Student: A tryptophan sits on a strand of the ribosomal silencing factor RsfS from Aquificota, in a site rich in leucines. What suits a nanobody facing that surface?

Target sequence: MATIEKLKTALQAASDKKAEEPVILDLRKLSALADFFLIISSSSDIHGRTIADEITKRLKEKGTIPLSVEGYDLGNWILIDYGDIIIHIFRPETRELYGLENLWIDAPRIEPVELLK

Starting nanobody: QWQLVESGGGLVQAGGSLRLSCTASGFLSDVTYVGWYRQTAGNEREWVALILGPDITLYADSVKGRFTISRDNAKNTVYLQMNSLKPEDTAVYYCTAVPVGETGPSGEYWGQGTPVTVSS

In silico complex, binder last:
């Protein structure tokens, strides 16, 4: 499955489950774990798990499973590793504390509306 | 300013094991991430294993199941246990760390590297 199609599917799944404040970092030109990060906020640990479940469900329906899922049980930072994309589902306070968006402040951002067209 | 010093590299036969250590000269707070990259001649550094935040661990596919990253906060040290080594694991291994609250690329600290050679 192409990288951009994975990213579109994940973003649509997150949006349908009312994920908040999506940010997409393009890390292809940086020292990076992945080509893209999708960073989103949840309103609760349960909401974060719901978003994670929908993302993994829709990608599995398209023949793609994650390499790993970390932090699911605690829910304050859920990480879904697909290799080329990594999805971060944060509680807002945890998102602010680790500040991944500020760490890679020079990364180009993809506007979510542009990706969902 | 952080300094990171790697140790534990060397020459080992295929199938063997090594344990790499990386000691930091002072953790100011929790890190956003800490871990290991490696580099072969003529290639870019590639990530190997990372600890993100307090307890999230990630492994590159090529090392999953063979390498284990761990951290001892009392010693300011992160470890990479490398088992079932292959000639393809031959590289210079670099420790990296990013303290919480850093902005931009200048927040990444790197060690000088420790060479690992795996002979067939």
């Amino acid at each position: 499955m192409a990288t951009i199609e994975k990213l579109k599917t994940a973003l649509q799944a997150a949006s349908d489950k009312k994920a908040e404040e999506p940010v997409i970092l393009d890390l292809r030109k940086l020292s990076a774990l992945a080509d893209f990060f999708l960073i989103i906020s949840s309103s609760s640990d349960i909401h974060g798990r719901t978003i994670a479940d929908e993302i993994t469900k829709r990608l599995k329906e398209k023949g793609t499973i994650p390499l790993s899922v970390e932090g699911y049980d605690l829910g304050n930072w859920i990480l879904i590793d697909y290799g080329d994309i990594i999805i971060h589902i944060f509680r807002p306070e945890t998102r602010e504390l680790y500040g991944l968006e500020n760490l890679w402040i020079d990364a180009p951002r993809i506007e979510p509306v542009e990706l969902l067209k | 300013q952080w300094q990171l010093v790697e140790s534990g590299g060397g020459l080992v036969q295929a199938g063997g094991s090594l344990r790499l250590s990386c000691t930091a000269s002072g953790f100011l707070s929790d890190v956003t991430y800490v871990g290991w990259y490696r580099q072969t001649a003529g290639n870019e550094r590639e990530w190997v294993a990372l600890i993100l935040g307090p307890d999230i661990t990630l492994y590159a596919d090529s090392v999953k199941g063979r390498f284990t990253i761990s951290r001892d906060n009392a010693k300011n040290t992160v470890y990479l246990q490398m088992n079932s080594l292959k000639p393809e694991d031959t590289a210079v291994y670099y420790c990296t760390a990013v303290p919480v609250g850093e902005t931009g690329p200048s927040g990444e600290y790197w060690g000088q590297g420790t060479p690992v050679t795996v002979s067939s």

Tutor: All the structures and effects on binding here are a prediction model's presumably sensible estimates, not measurements. Numbering runs sequentially along each chain, not by an antibody scheme. Each mutant is compared with the baseline, the best design so far.

Student: The binder's G53, in CDR2, only grazes the target's W77 and Y98. What does G53->F do?

Tutor: It is predicted to bind much more weakly. The mutant has no reliable placement on the target, perhaps because a ring cannot fit where glycine sits.

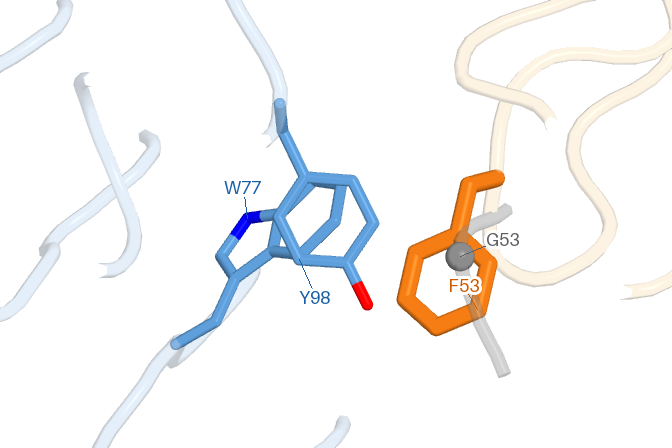
G53->F beside target W77 and Y98, with the old residue gray, the new one orange and the target's residues blue. Throughout, dashed lines are the polar contacts of just the one model drawn; the text follows the consensus of the predictions, so the two can differ.

Student: And the smaller G53->S, near those same aromatics?

Tutor: That is expected to reduce affinity sharply, again without a dependable pose. Even serine may crowd the site, or the loop may need backbone angles that favor glycine.

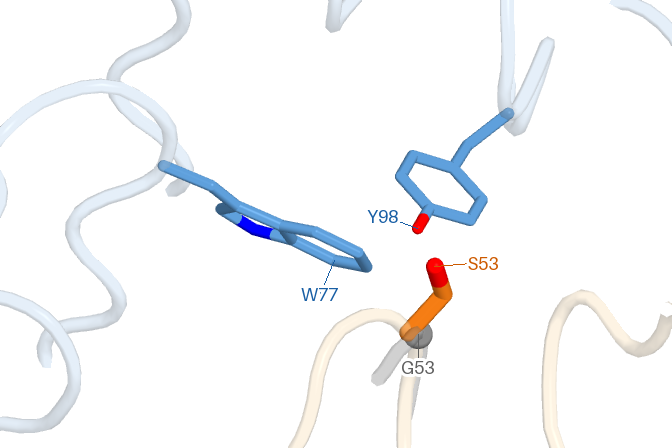
G53->S laid onto the baseline pose, with target W77 and Y98.

Student: L50 in CDR2 rests against the target's L33. How does L50->M fare?

Tutor: It is predicted to destabilize the complex greatly, leaving the new contacts uncertain. Flexible methionine may fit less snugly than branched leucine.

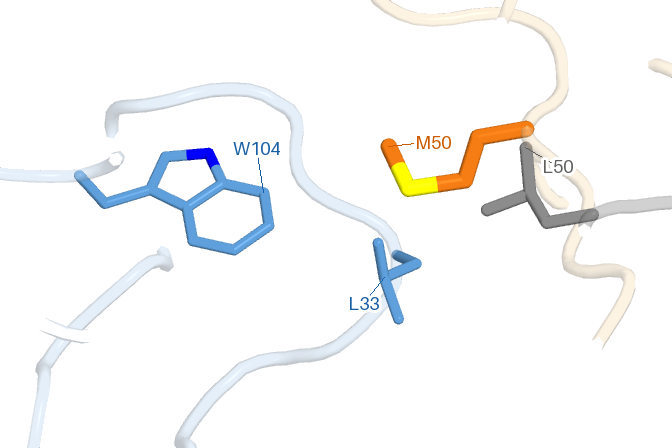
L50->M with target L33 and W104.

Student: What if L50->F offers target L33 a ring instead?

Tutor: A far weaker binder is expected, and no trustworthy arrangement emerges. Both replacements are hydrophobic, so leucine's shape probably matters.

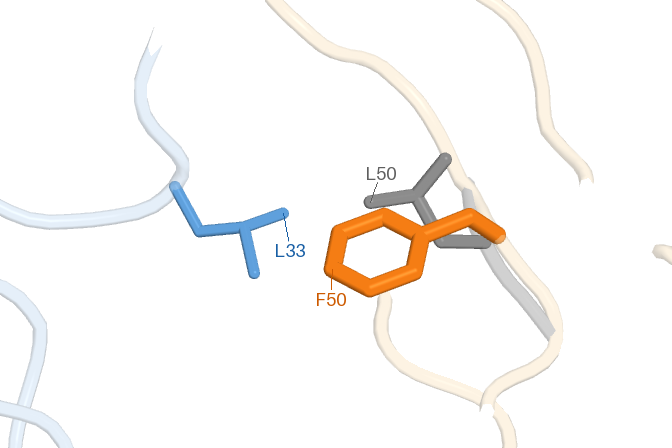
L50->F superimposed on the baseline pose, with target L33.

Student: Back at the glycine skimming target W77 and Y98, what about G53->L?

Tutor: This is predicted to weaken binding severely, with no settled pose. Aromatic, small polar and aliphatic replacements all fare alike, suggesting that the position needs glycine.

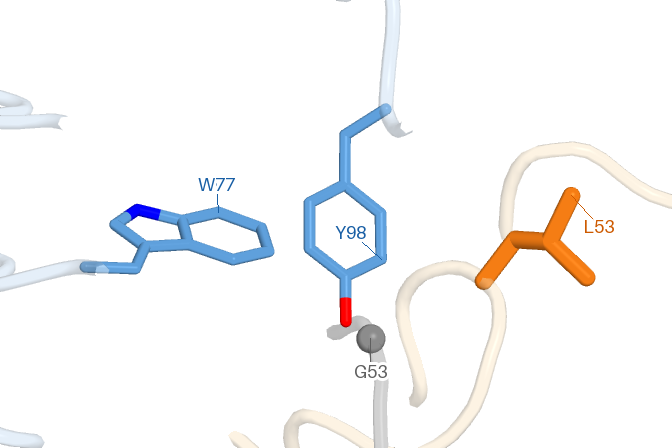
G53->L with target W77 and Y98.

Student: T57 in CDR2 brushes the target's E70. What comes of T57->R?

Tutor: Predicted affinity is about unchanged, so the baseline stays. Arginine could pair with glutamate in principle, but it too makes only glancing contact.

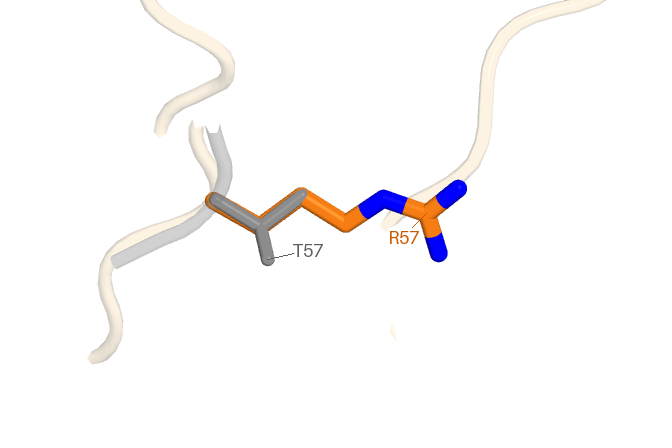
T57->R, with no target residue close enough to draw.

Student: Its neighbor I56 lies against target E70, W77 and L79. And I56->M?

Tutor: It is predicted to bind about as tightly, and isn't kept. Methionine holds E70 and W77 but loses L79, while binder P54 leaves target Y98. Those losses apparently cost little.

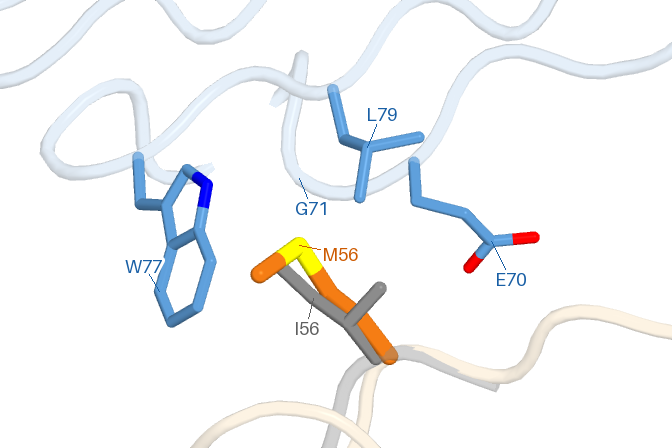
I56->M with target E70, G71, W77 and L79.

Student: L52 in CDR2 leans on the target's W77. What happens with L52->F?

Tutor: This mutant is predicted to bind more tightly and becomes the baseline. Phenylalanine reaches target L33 and L79 as well as W77, although binder T103 loses target N102. The broader ring probably covers this hydrophobic patch more fully.

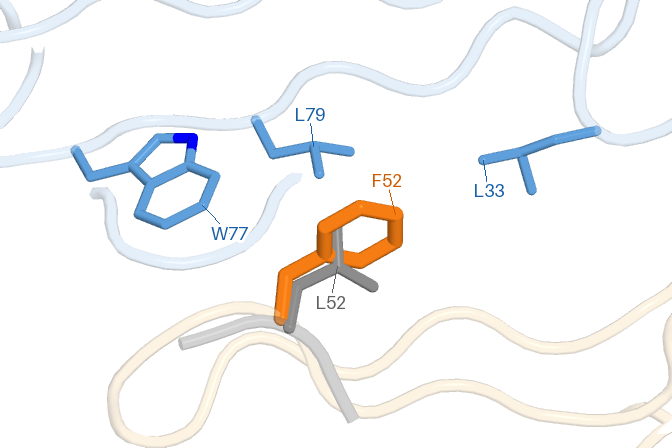
L52->F with target L33, W77 and L79.

Student: In CDR3, E102 hardly meets the target's N102 and L103. What about E102->V?

Tutor: The substitution is expected to enhance affinity, so it joins F52 in the baseline. Valine stays just as peripheral, and binder V100 loses target L97, so the contacts don't explain the gain. Removing a charge near a hydrophobic surface might help.

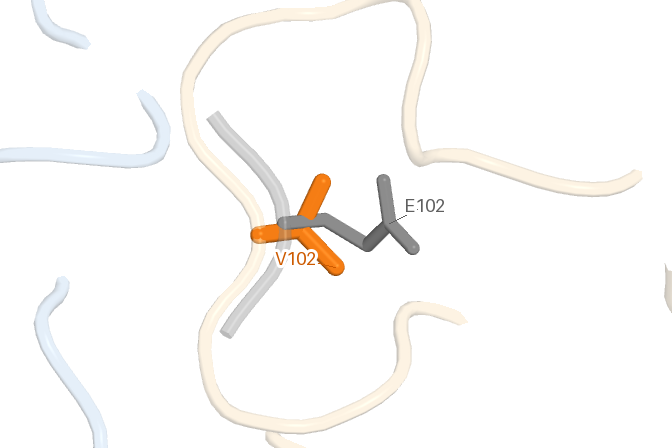
E102->V, with no target residue within drawing distance.

Student: V100 in CDR3 now rests on target Y98. How does V100->F compare?

Tutor: It is predicted to bind more weakly, and valine stays. The ring touches both L97 and Y98 on the target, so added contact alone is a poor guide. Its bulk may strain the loop.

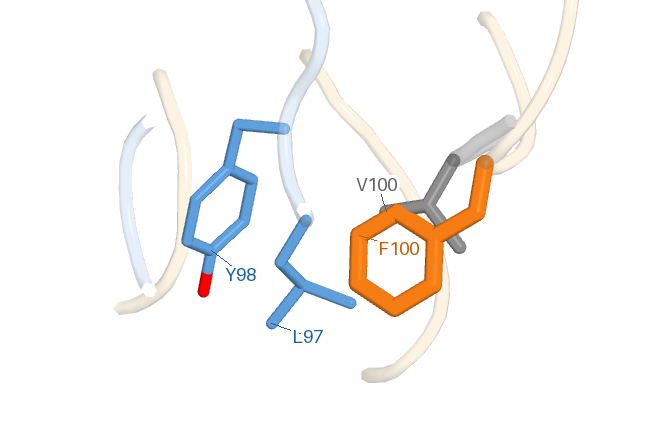
V100->F with target L97 and Y98.

Student: The binder's Y33, in CDR1, sits against target L103 and W104. What does Y33->T do?

Tutor: It is predicted to destabilize the complex substantially. Threonine makes no lasting target contact, and the binder's framework W47 loses its hydrogen bond to the backbone of target A32. A short side chain probably cannot span the gap that tyrosine fills.

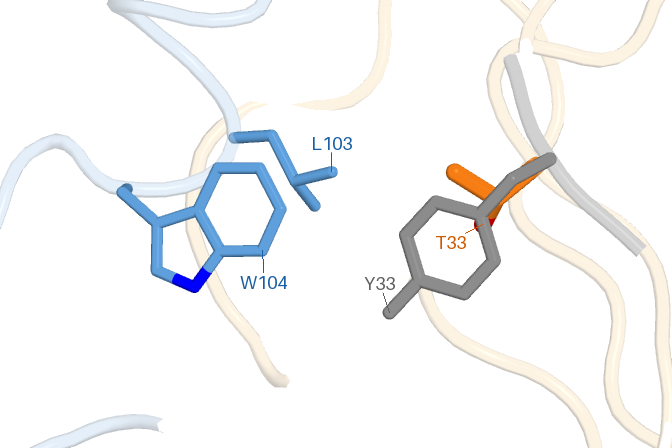
Y33->T with target L103 and W104.

Student: L58 in CDR2 contacts target L79 and D81. And L58->F?

Tutor: That is expected to be a much weaker binder. Phenylalanine keeps L79 and trades D81 for target I86, while binder P54 loses target Y98. The larger ring may push CDR2 out of its preferred position.

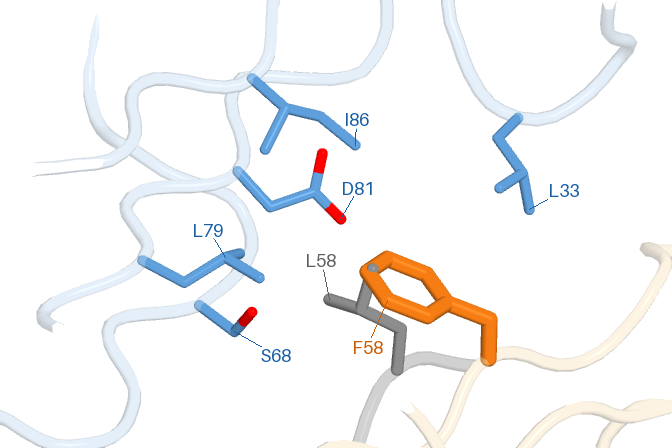
L58->F with target L33, S68, L79, D81 and I86.

Student: T32 in CDR1 hydrogen-bonds to the backbone of target Y98. What follows from T32->H?

Tutor: Affinity is expected to be greatly reduced. Yet histidine keeps that bond and adds contact with target G99 and L103, so the contacts give no clear cause. Burying a larger polar ring could be costly.

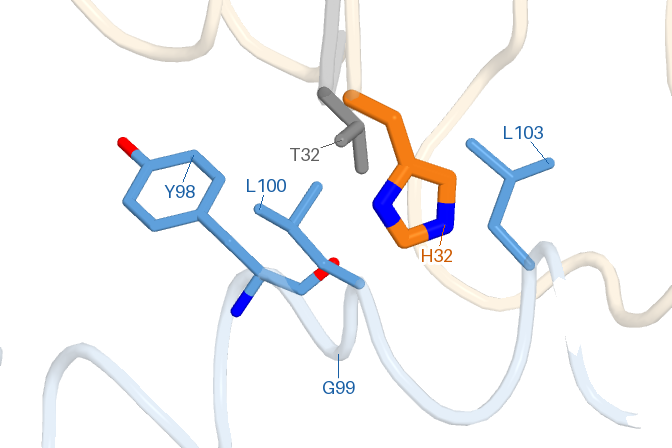
T32->H with target Y98, G99, L100 and L103.

Student: In the baseline, CDR3's T103 lies against target I105. What about T103->P?

Tutor: It is predicted to weaken binding. Proline gives up I105 and only skims target N102. The lost packing may be responsible, possibly along with a stiffer backbone.

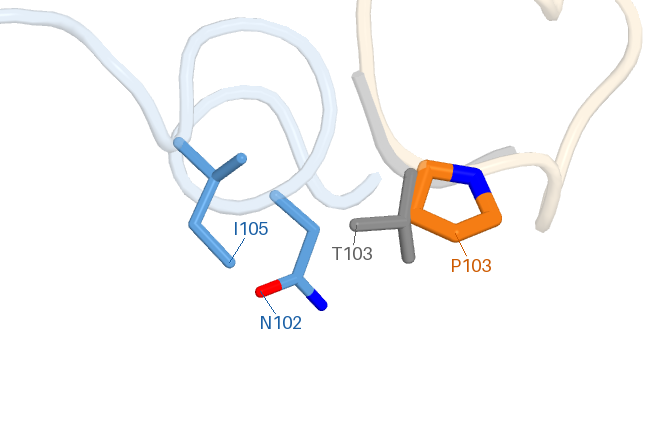
T103->P with target N102 and I105.

Student: And T103->H, replacing that same partner of target I105?

Tutor: Here too a weaker binder is expected. Histidine settles against target N102 instead, and binder W47 loses its bond to target A32. Both replacements abandon I105, which suggests that contact is useful.

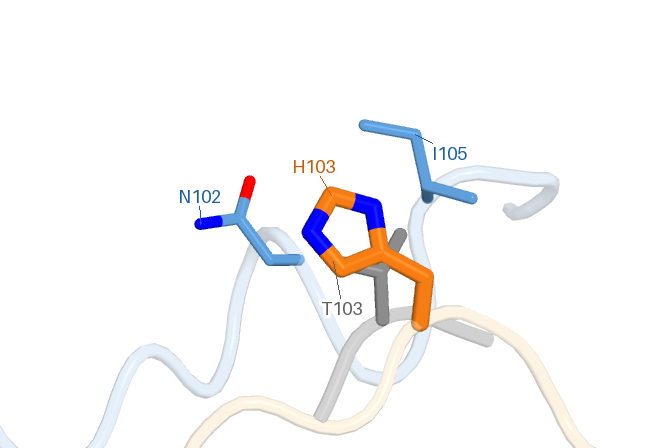
T103->H with target N102 and I105.

Student: Binder I56 still touches target E70, W77 and L79. What does I56->L do?

Tutor: It is predicted to strengthen binding and is carried forward. Leucine keeps the same partners, and the backbone of binder T57 gains a hydrogen bond to target E70. Binder F52 regains a lapsed contact with target L79, while binder P54 loses target Y98. Moving the side chain's branch point may let CDR2 sit better against the target's strands.

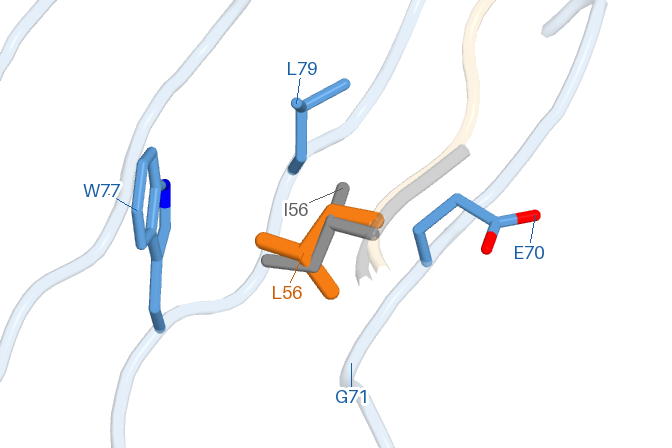
I56->L with target E70, G71, W77 and L79.

Student: P54 in CDR2 now just brushes target W77 and Y98. How does P54->I fare?

Tutor: Predicted binding is essentially the same, so proline stays. Isoleucine merely grazes Y98, probably too lightly to matter.

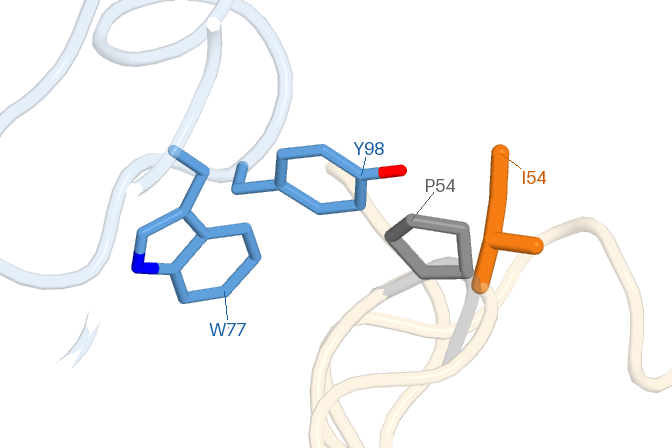
P54->I with target W77 and Y98.

Student: G104 in CDR3 makes backbone-to-backbone hydrogen bonds with target N102 and L103. What about G104->S?

Tutor: Little change in affinity is expected, and the baseline stands. Serine loses the bond to N102 but keeps the one to L103 and nestles against that leucine, while binder T103 loses target I105. The gain and losses may roughly cancel.

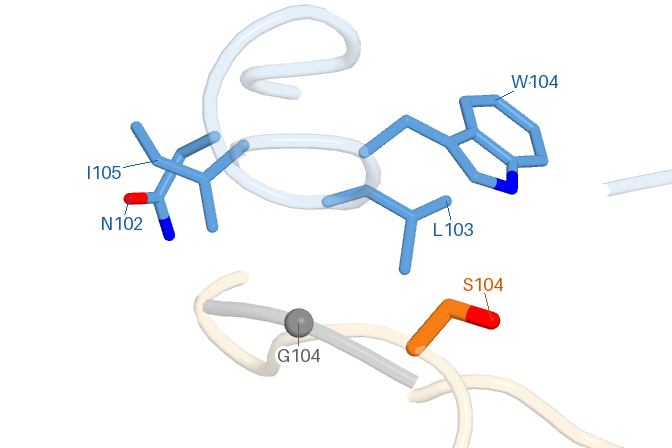
G104->S with target N102, L103, W104 and I105.

Student: Which design comes out best overall?

Tutor: The one combining L52->F, E102->V and I56->L, which is predicted to bind far more tightly than the start.

Its sequence: QWQLVESGGGLVQAGGSLRLSCTASGFLSDVTYVGWYRQTAGNEREWVALIFGPDLTLYADSVKGRFTISRDNAKNTVYLQMNSLKPEDTAVYYCTAVPVGVTGPSGEYWGQGTPVTVSS

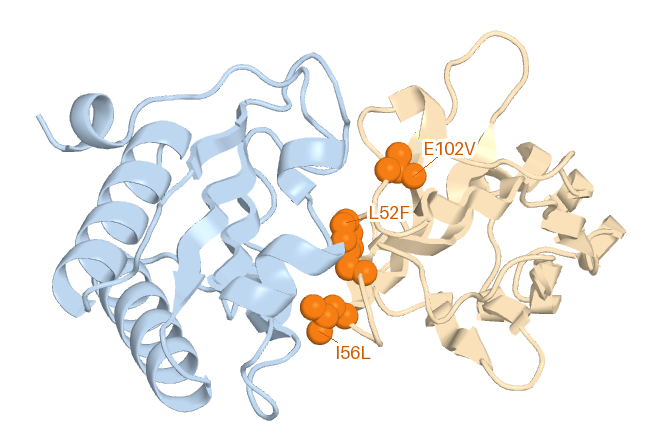
The whole final complex, with the target pale blue, the binder pale orange and the side chains that differ from the start as orange spheres.

Student: So what does this target want from a binder?

Tutor: The predictions favor closely fitted hydrophobic side chains in CDR2: phenylalanine at 52 and leucine at 56 over target W77 and L79, leucine at 58 on target L79, and leucine at 50 beside framework W47 on target L33. Along the target's stretch from Y98 to I105, they favor the binder's aromatic Y33 on L103 and W104, with the binder's compact V98, V100 and T103 meeting L103, Y98 and I105 respectively. Valine is preferred to glutamate at binder position 102, for unclear reasons.

Modelled hydrogen bonds surround this packing. Binder T32, W47 and G104 bond to the target's backbone, and the backbone of binder T57 bonds to target E70. Binder positions 54, 57 and 104 tolerate the substitutions tried.

The predictions argue against giving binder G53 a side chain, reshaping L50, shortening Y33, putting proline or histidine at 103, or placing rings at 32, 58 and 100. Extra bulk pays at 52, but elsewhere shape appears to count for more than added contact.